Student: The target is shikimate kinase from Candidatus Omnitrophota, and the binder is a 69-residue minibinder.

Target sequence: MKNIYLVGFMATGKTAVAKILAGRLNLKLVDMDAEIEAREKMPISEIFRLKGEPYFRDLEKGFIKRLARGEGQAVACGGGVFVDPENIGTMKKSGVVICLTSKPETILRRTAADASRPLLNVADPQKKIEELLEKRRPFYAQAHHTIDCDALSVEESAQAVLNILQHERL

Starting binder sequence: MSDEEDRRLFSFAEYLYYIVKDNSGEEARKLLEEAGEEFIEKTGSDDPEFIKEVKEFANLFAFLLSLKQ

A model of the two together, with the target as the first chain:
Amino acid sequence: MKNIYLVGFMATGKTAVAKILAGRLNLKLVDMDAEIEAREKMPISEIFRLKGEPYFRDLEKGFIKRLARGEGQAVACGGGVFVDPENIGTMKKSGVVICLTSKPETILRRTAADASRPLLNVADPQKKIEELLEKRRPFYAQAHHTIDCDALSVEESAQAVLNILQHERL
Amino acid sequence: MSDEEDRRLFSFAEYLYYIVKDNSGEEARKLLEEAGEEFIEKTGSDDPEFIKEVKEFANLFAFLLSLKQ
């Protein structure tokens, strides 16, 4: 079975969906961020701070190249993976790329502990997330498929992925 | 802003995300502030729009952290 790469902005549930897919399809679960942290023996925030962004991007690119030589993997990709043209090409040639999306307001609620509180004295955080997503849209649009996860549970999102894979030659 | 500055802002926002993911409380707030200052210094840009965007992203993630508790 080909690799399945889940890409998209942060807080869209990529790891949780990948875990369900791995279990249902008998695939190897790969959480790229977790594997990088395990190999480097430090959190990614510390990798950025101590070793720099170019070092971290090289770790991601090397990991994608290694994954592309294999098959049968359900891969949760970090948010910055699918914006490098080399990674985009490698992933699309070695598997099915599925982008998970959510609306900015959903992303905001998922990153906040209590979304019921009014947003007082803060610059428009929803607008800022919208701007960030819009700048990323040209990259994420290059995925083979996109799933709007806004109204979906993690389980429903995984089922939507499974439905797409039924129509692929896998 | 240039396409290169946009790409740098995307990477910077991702770093802020990992700061909030990996840390909490006053330590996280300190790291967010330091990250914004360092990023402006390292790029050497004096473009007011770029500096504004960096600060707005740092403020966004500081706000998200305050909601996370």

How do they fit together?

Tutor: All structures and binding outcomes here come from computation, and none from measurement. Binder helix 1 lays Tyr15 and Tyr18 against target Ser45 and Phe48, while its Glu14 pairs with target Arg57. Helix 3 brings mostly hydrophobic side chains to target Leu108, Thr111, Pro125 and Leu132. This design is our first reference, and each variant is built on and compared with the current one.

Student: What happens with p.Tyr15Glu, p.Tyr18Phe and p.Leu60Tyr in the binder?

Tutor: The variant scores below the reference, which stays. It cannot be placed reliably, so its contacts are unknown. It gives up Tyr15's ring, Tyr18's hydrogen bond to target Asp33, and the leucine against target Pro125; any could matter.

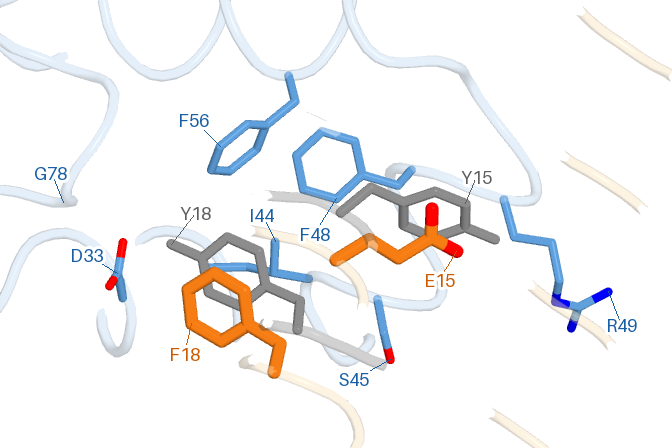
Binder p.Tyr18Phe and p.Tyr15Glu near target Asp33, Ser45 and Phe48, with old side chains gray, new ones orange and target residues blue. In every panel, a dashed line is a polar contact in that particular model; only those that persist from model to model count as bonds in the text.

Student: What about p.Asp22Glu with p.Leu31Arg?

Tutor: The pair is expected to enhance affinity and becomes the reference. The longer Glu22 keeps the hydrogen bonds to target Ser45 and adds one to the Ile44 backbone. On helix 2, Leu31 only grazed the target, whereas Arg31 forms a salt bridge with target Glu46. Either gain may outweigh the like charges nearby, target Glu37 and Arg49.

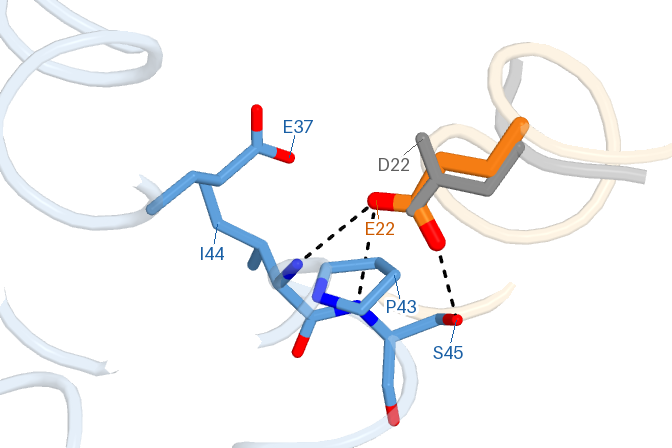
Binder p.Asp22Glu with target Glu37, Pro43, Ile44 and Ser45.

Student: And p.Tyr15Trp, p.Phe63Lys and p.Lys68Arg?

Tutor: They are predicted to be helpful together and are carried forward. Trp15 still covers target Ser45 and Phe48, adds Arg49, and hydrogen-bonds to the Ser45 backbone, as an indole NH can. Arg68 settles against target Ala112, and binder Lys42 gains a bond to the target's Arg49 backbone. Lys63 retains only target Pro125 from phenylalanine's broader patch, so it may not contribute.

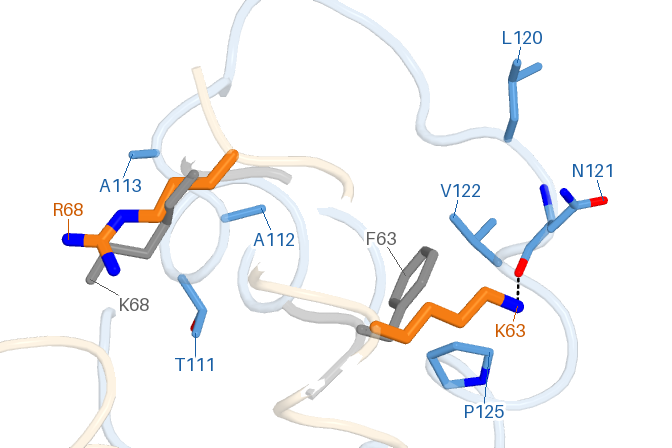
Binder p.Phe63Lys and p.Lys68Arg with target Thr111, Ala112, Val122 and Pro125.

Student: How do p.Glu22Lys, p.Phe61Leu and p.Arg68Ile fare?

Tutor: They are expected to reduce affinity and are dropped. Lys22 removes the like-charge pairing with target Glu37, but cannot accept hydrogen bonds from target Ile44 and Ser45, a plausible cost. Leu61 also loses target Thr111, while Ile68 still meets Ala112.

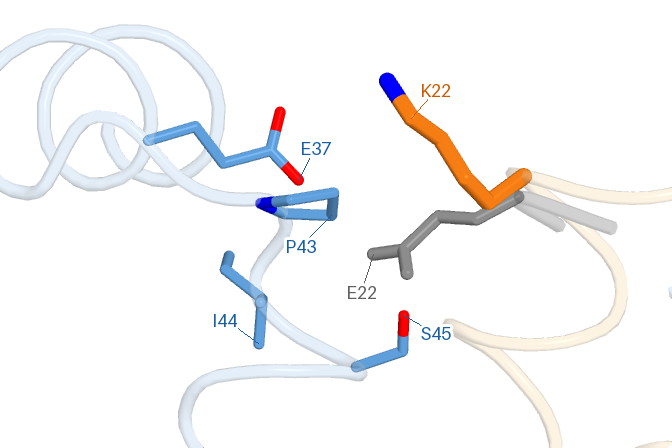
Binder p.Glu22Lys with target Glu37, Pro43, Ile44 and Ser45.

Student: What does p.Leu64Ile do alone?

Tutor: It scores above the reference and replaces it. On helix 3, Ile64 keeps target Leu108 and Thr111 and adds Ala112. Binder Tyr17, Leu60 and Leu67 gain contacts too, suggesting that moving the side-chain branch lets this face seat more closely.

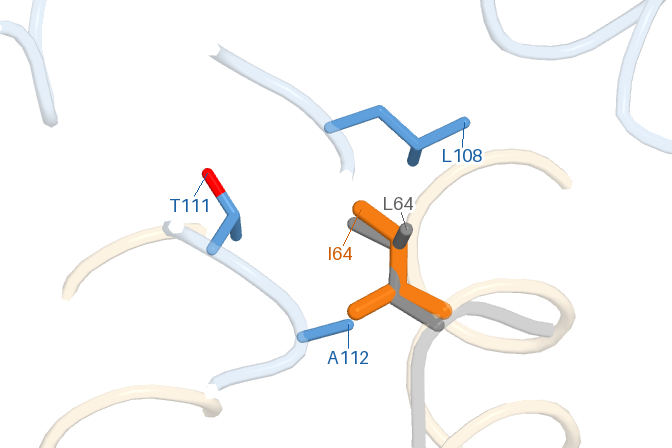
Binder p.Leu64Ile with target Leu108, Thr111 and Ala112.

Student: And p.Tyr17Met, p.Phe57Lys and p.Lys63Ser?

Tutor: The set is predicted to be harmful, so the reference stands. Met17 trades target Thr111 for Phe9. Lys57 hardly reaches target Leu132, where phenylalanine rested, and Ser63 loses a salt bridge to target Asp124. A charge may suit that leucine poorly, but the effects are entangled.

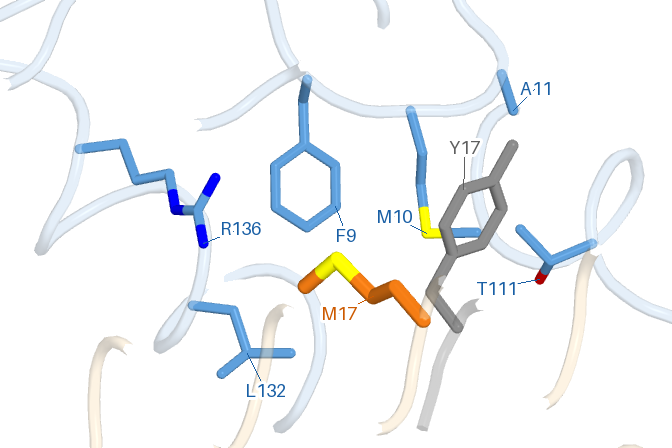
Binder p.Tyr17Met with target Phe9, Met10 and Thr111.

Student: Suppose p.Tyr17Met comes with p.Glu22Leu and p.Glu56Gln?

Tutor: That scores far below the reference and is discarded. Met17 makes the same trade. Leu22 touches target Pro43 but loses every hydrogen bond to Ile44 and Ser45, and Gln56 turns the salt bridge with target Lys128 into a neutral hydrogen bond. Both variants lacking an acid at binder position 22 do worse, suggesting its bonds matter, though neither isolates them.

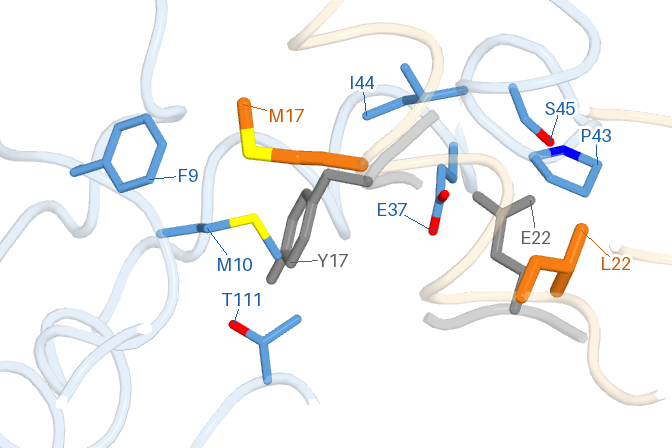
Binder p.Glu22Leu and p.Tyr17Met with target Phe9, Met10, Pro43, Ile44 and Ser45.

Student: What of p.Phe10Met, p.Glu14Asp and p.Lys42Arg?

Tutor: These are expected to enhance affinity and enter the reference. The shorter Asp14 bridges both Arg57 and Arg136 of the target and escapes the like charge of target Glu60. Binder Met10 leaves target Phe9 and Leu132 for Lys135, and its backbone bonds to Arg136. Arg42 hydrogen-bonds to the target backbone at Phe48 and Arg49, where lysine had no lasting hold. Each is a plausible contributor.

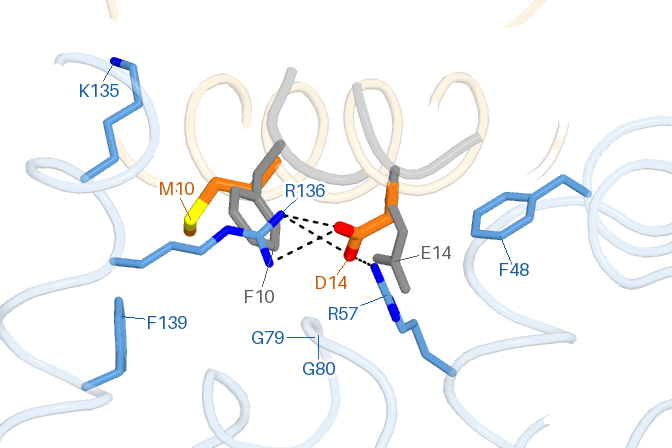
Binder p.Glu14Asp and p.Phe10Met with target Arg57, Lys135 and Arg136.

Student: And p.Arg8Lys, p.Asn23Tyr and p.Glu38Leu?

Tutor: The variant scores above the reference and takes over. Leu38 on helix 2 lies against target Arg49, which glutamate only brushed. Tyr23, in a loop, newly skims target Pro43, Ser45 and Glu46, and Lys8 loses a faint contact with target Glu53. Such small changes offer no firm explanation.

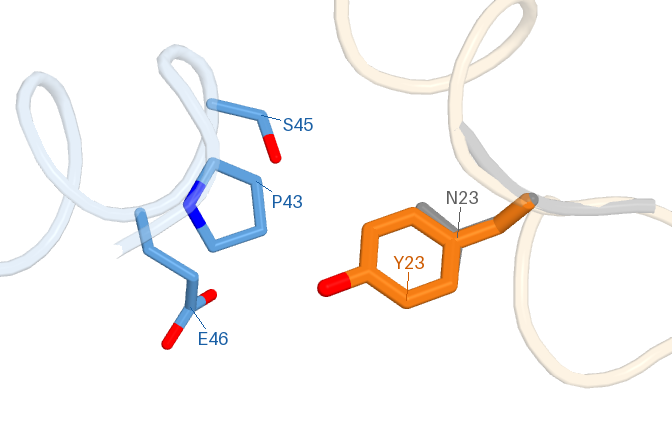
Binder p.Asn23Tyr with target Pro43, Ser45 and Glu46.

Student: What does p.Ala13Val do?

Tutor: It is predicted to be harmless but no help, and is not kept. The larger side chain on helix 1 meets target Ile129 instead of Leu132, apparently an even exchange of hydrophobic contacts.

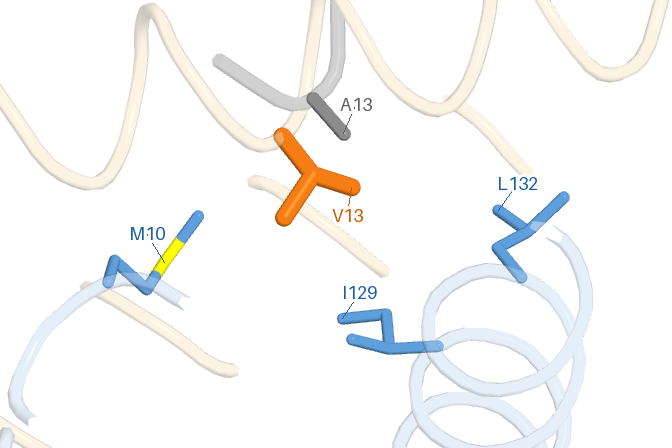
Binder p.Ala13Val with target Met10, Ile129 and Leu132.

Student: And p.Ala13Val alongside p.Asp6Phe and p.Leu32Ile?

Tutor: This scores level with the reference, which remains. Val13 stays on target Leu132 here, and binder position 32 is off the interface either way. Phe6 rests against target Lys135 where aspartate formed a salt bridge, so that bridge seems replaceable.

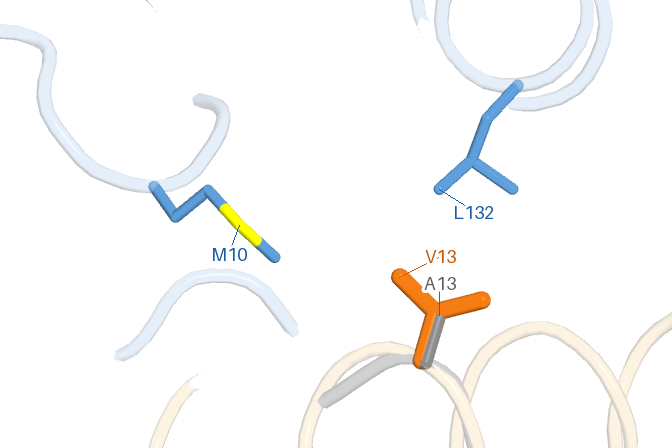
Binder p.Ala13Val with target Met10 and Leu132.

Student: How about p.Met10Trp, p.Asp14Glu and p.Phe57Tyr?

Tutor: Affinity is expected to stay about the same, and none is adopted. Trp10 adds target Leu132 and Phe139, while Glu14 loses the bridge to target Arg136 and again approaches Glu60. Tyr57 touches what phenylalanine did. Gain and loss may cancel.

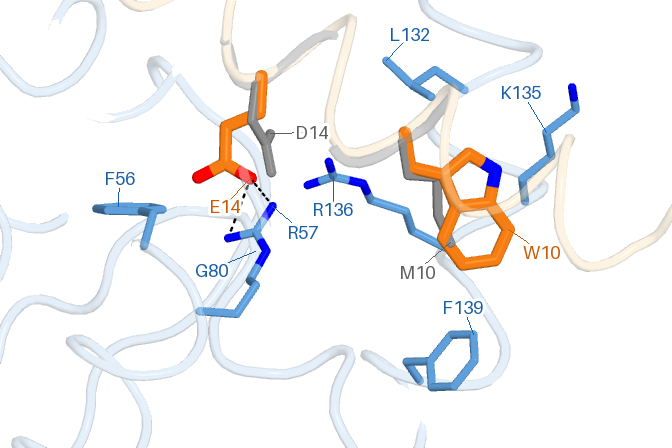
Binder p.Asp14Glu and p.Met10Trp with target Arg57, Leu132, Arg136 and Phe139.

Student: And p.Ile19Gln with p.Ile64Trp?

Tutor: They are expected to reduce affinity sharply and are set aside. Gln19 gains a hydrogen bond to target Ser45, but Trp64 loses target Ala112, and binder Glu56, Leu60 and Phe61 each shed a contact. The bulky ring may unseat helix 3, although the glutamine could share the blame.

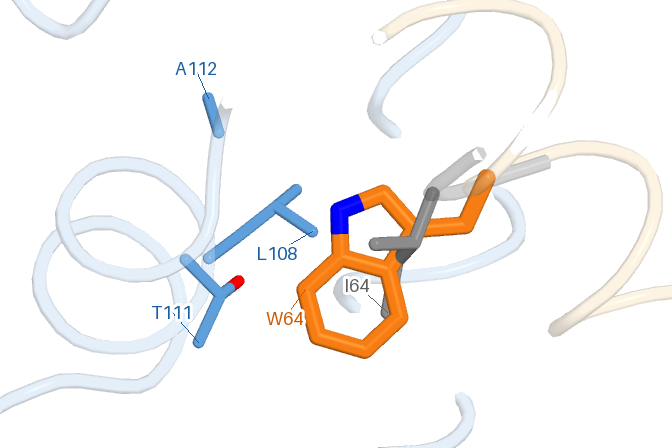
Binder p.Ile64Trp with target Leu108, Thr111 and Ala112.

Student: What about p.Leu16Asn with p.Phe57Ile?

Tutor: The pair is predicted to be helpful and forms the new reference. Binder position 16 makes no lasting target contact before or after. Ile57 keeps target Leu132 but leaves Lys128, while binder Met10 gains target Val83 and Phe139. Helix 1 may settle differently, but the contacts leave the cause unclear.

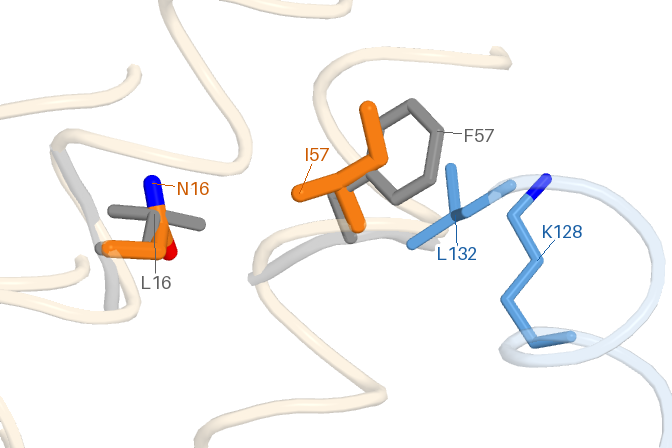
Binder p.Phe57Ile and p.Leu16Asn with target Lys128 and Leu132.

Student: And p.Ser11His, p.Arg42Phe and p.Ile57Val?

Tutor: That variant scores below the reference and is not kept. His11 preserves serine's hydrogen bonds to target Glu53 and Arg57. However, Phe42 cannot donate arginine's bonds to the target backbone, and the shorter Val57 only grazes target Leu132. Those two losses are the likelier causes.

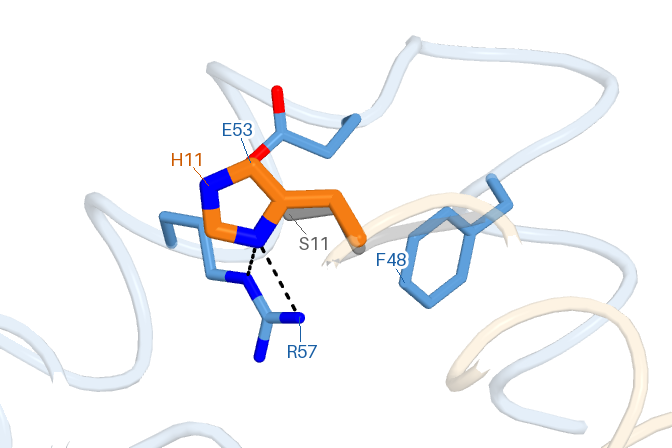
Binder p.Ser11His with target Phe48, Glu53 and Arg57.

Student: What happens with p.Tyr23Arg, p.Arg31Ile and p.Phe61Tyr?

Tutor: They are predicted to be neutral overall, leaving the reference unchanged. Ile31 loses the salt bridge to target Glu46, but Arg23 supplies one and also bonds to Ser45, possibly compensating. Tyr61 sits more loosely against target Met10 than phenylalanine did.

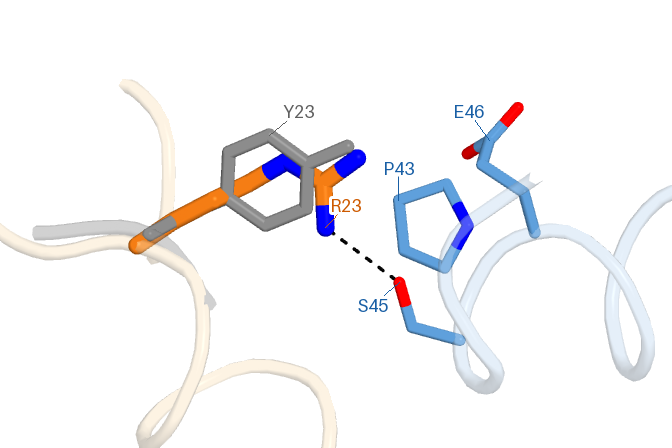
Binder p.Tyr23Arg with target Pro43, Ser45 and Glu46.

Student: Which design comes out best overall?

Tutor: The reference established by p.Leu16Asn and p.Phe57Ile, with all the mutations carried forward before them. It scores far above the start, and its interface is predicted with confidence.

Final binder sequence: MSDEEDRKLMSFADWNYYIVKEYSGEEARKRLEEAGELFIERTGSDDPEFIKEVKEIANLFAKILSLRQ

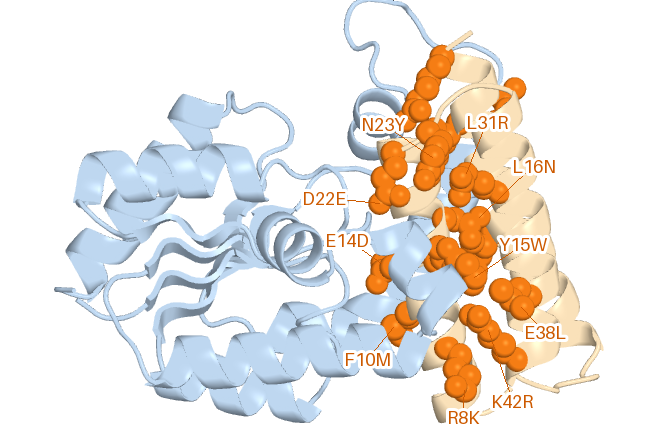
The final complex, with the target pale blue, the binder pale orange and side chains that differ from the start as orange spheres.

Student: So what does this target want from a binder?

Tutor: Most mutations come in groups, so these preferences are largely inferred. On helix 1, the predictions favor aromatics at binder positions 15 and 18 over target Ser45 and Phe48, with Trp15 bonding to the target backbone and Tyr18 to Asp33. They favor Glu22 accepting hydrogen bonds from target Ile44 and Ser45, an acid at 14 facing target Arg57, and a hydrophobic residue at 10 near target Phe139.

From helix 2, they favor Arg42 bonding to the target backbone at Phe48 and Arg49. An arginine paired with target Glu46 can apparently come from binder position 31 or loop position 23.

On helix 3, the clearest preference is Ile64 against target Leu108, Thr111 and Ala112. The predictions also favor isoleucine or an aromatic at 57, large enough to reach target Leu132, and keeping Glu56 paired with target Lys128. They lean against tryptophan at binder position 64, lysine or valine at 57, phenylalanine at 42, methionine at 17, and giving up the acid at 22.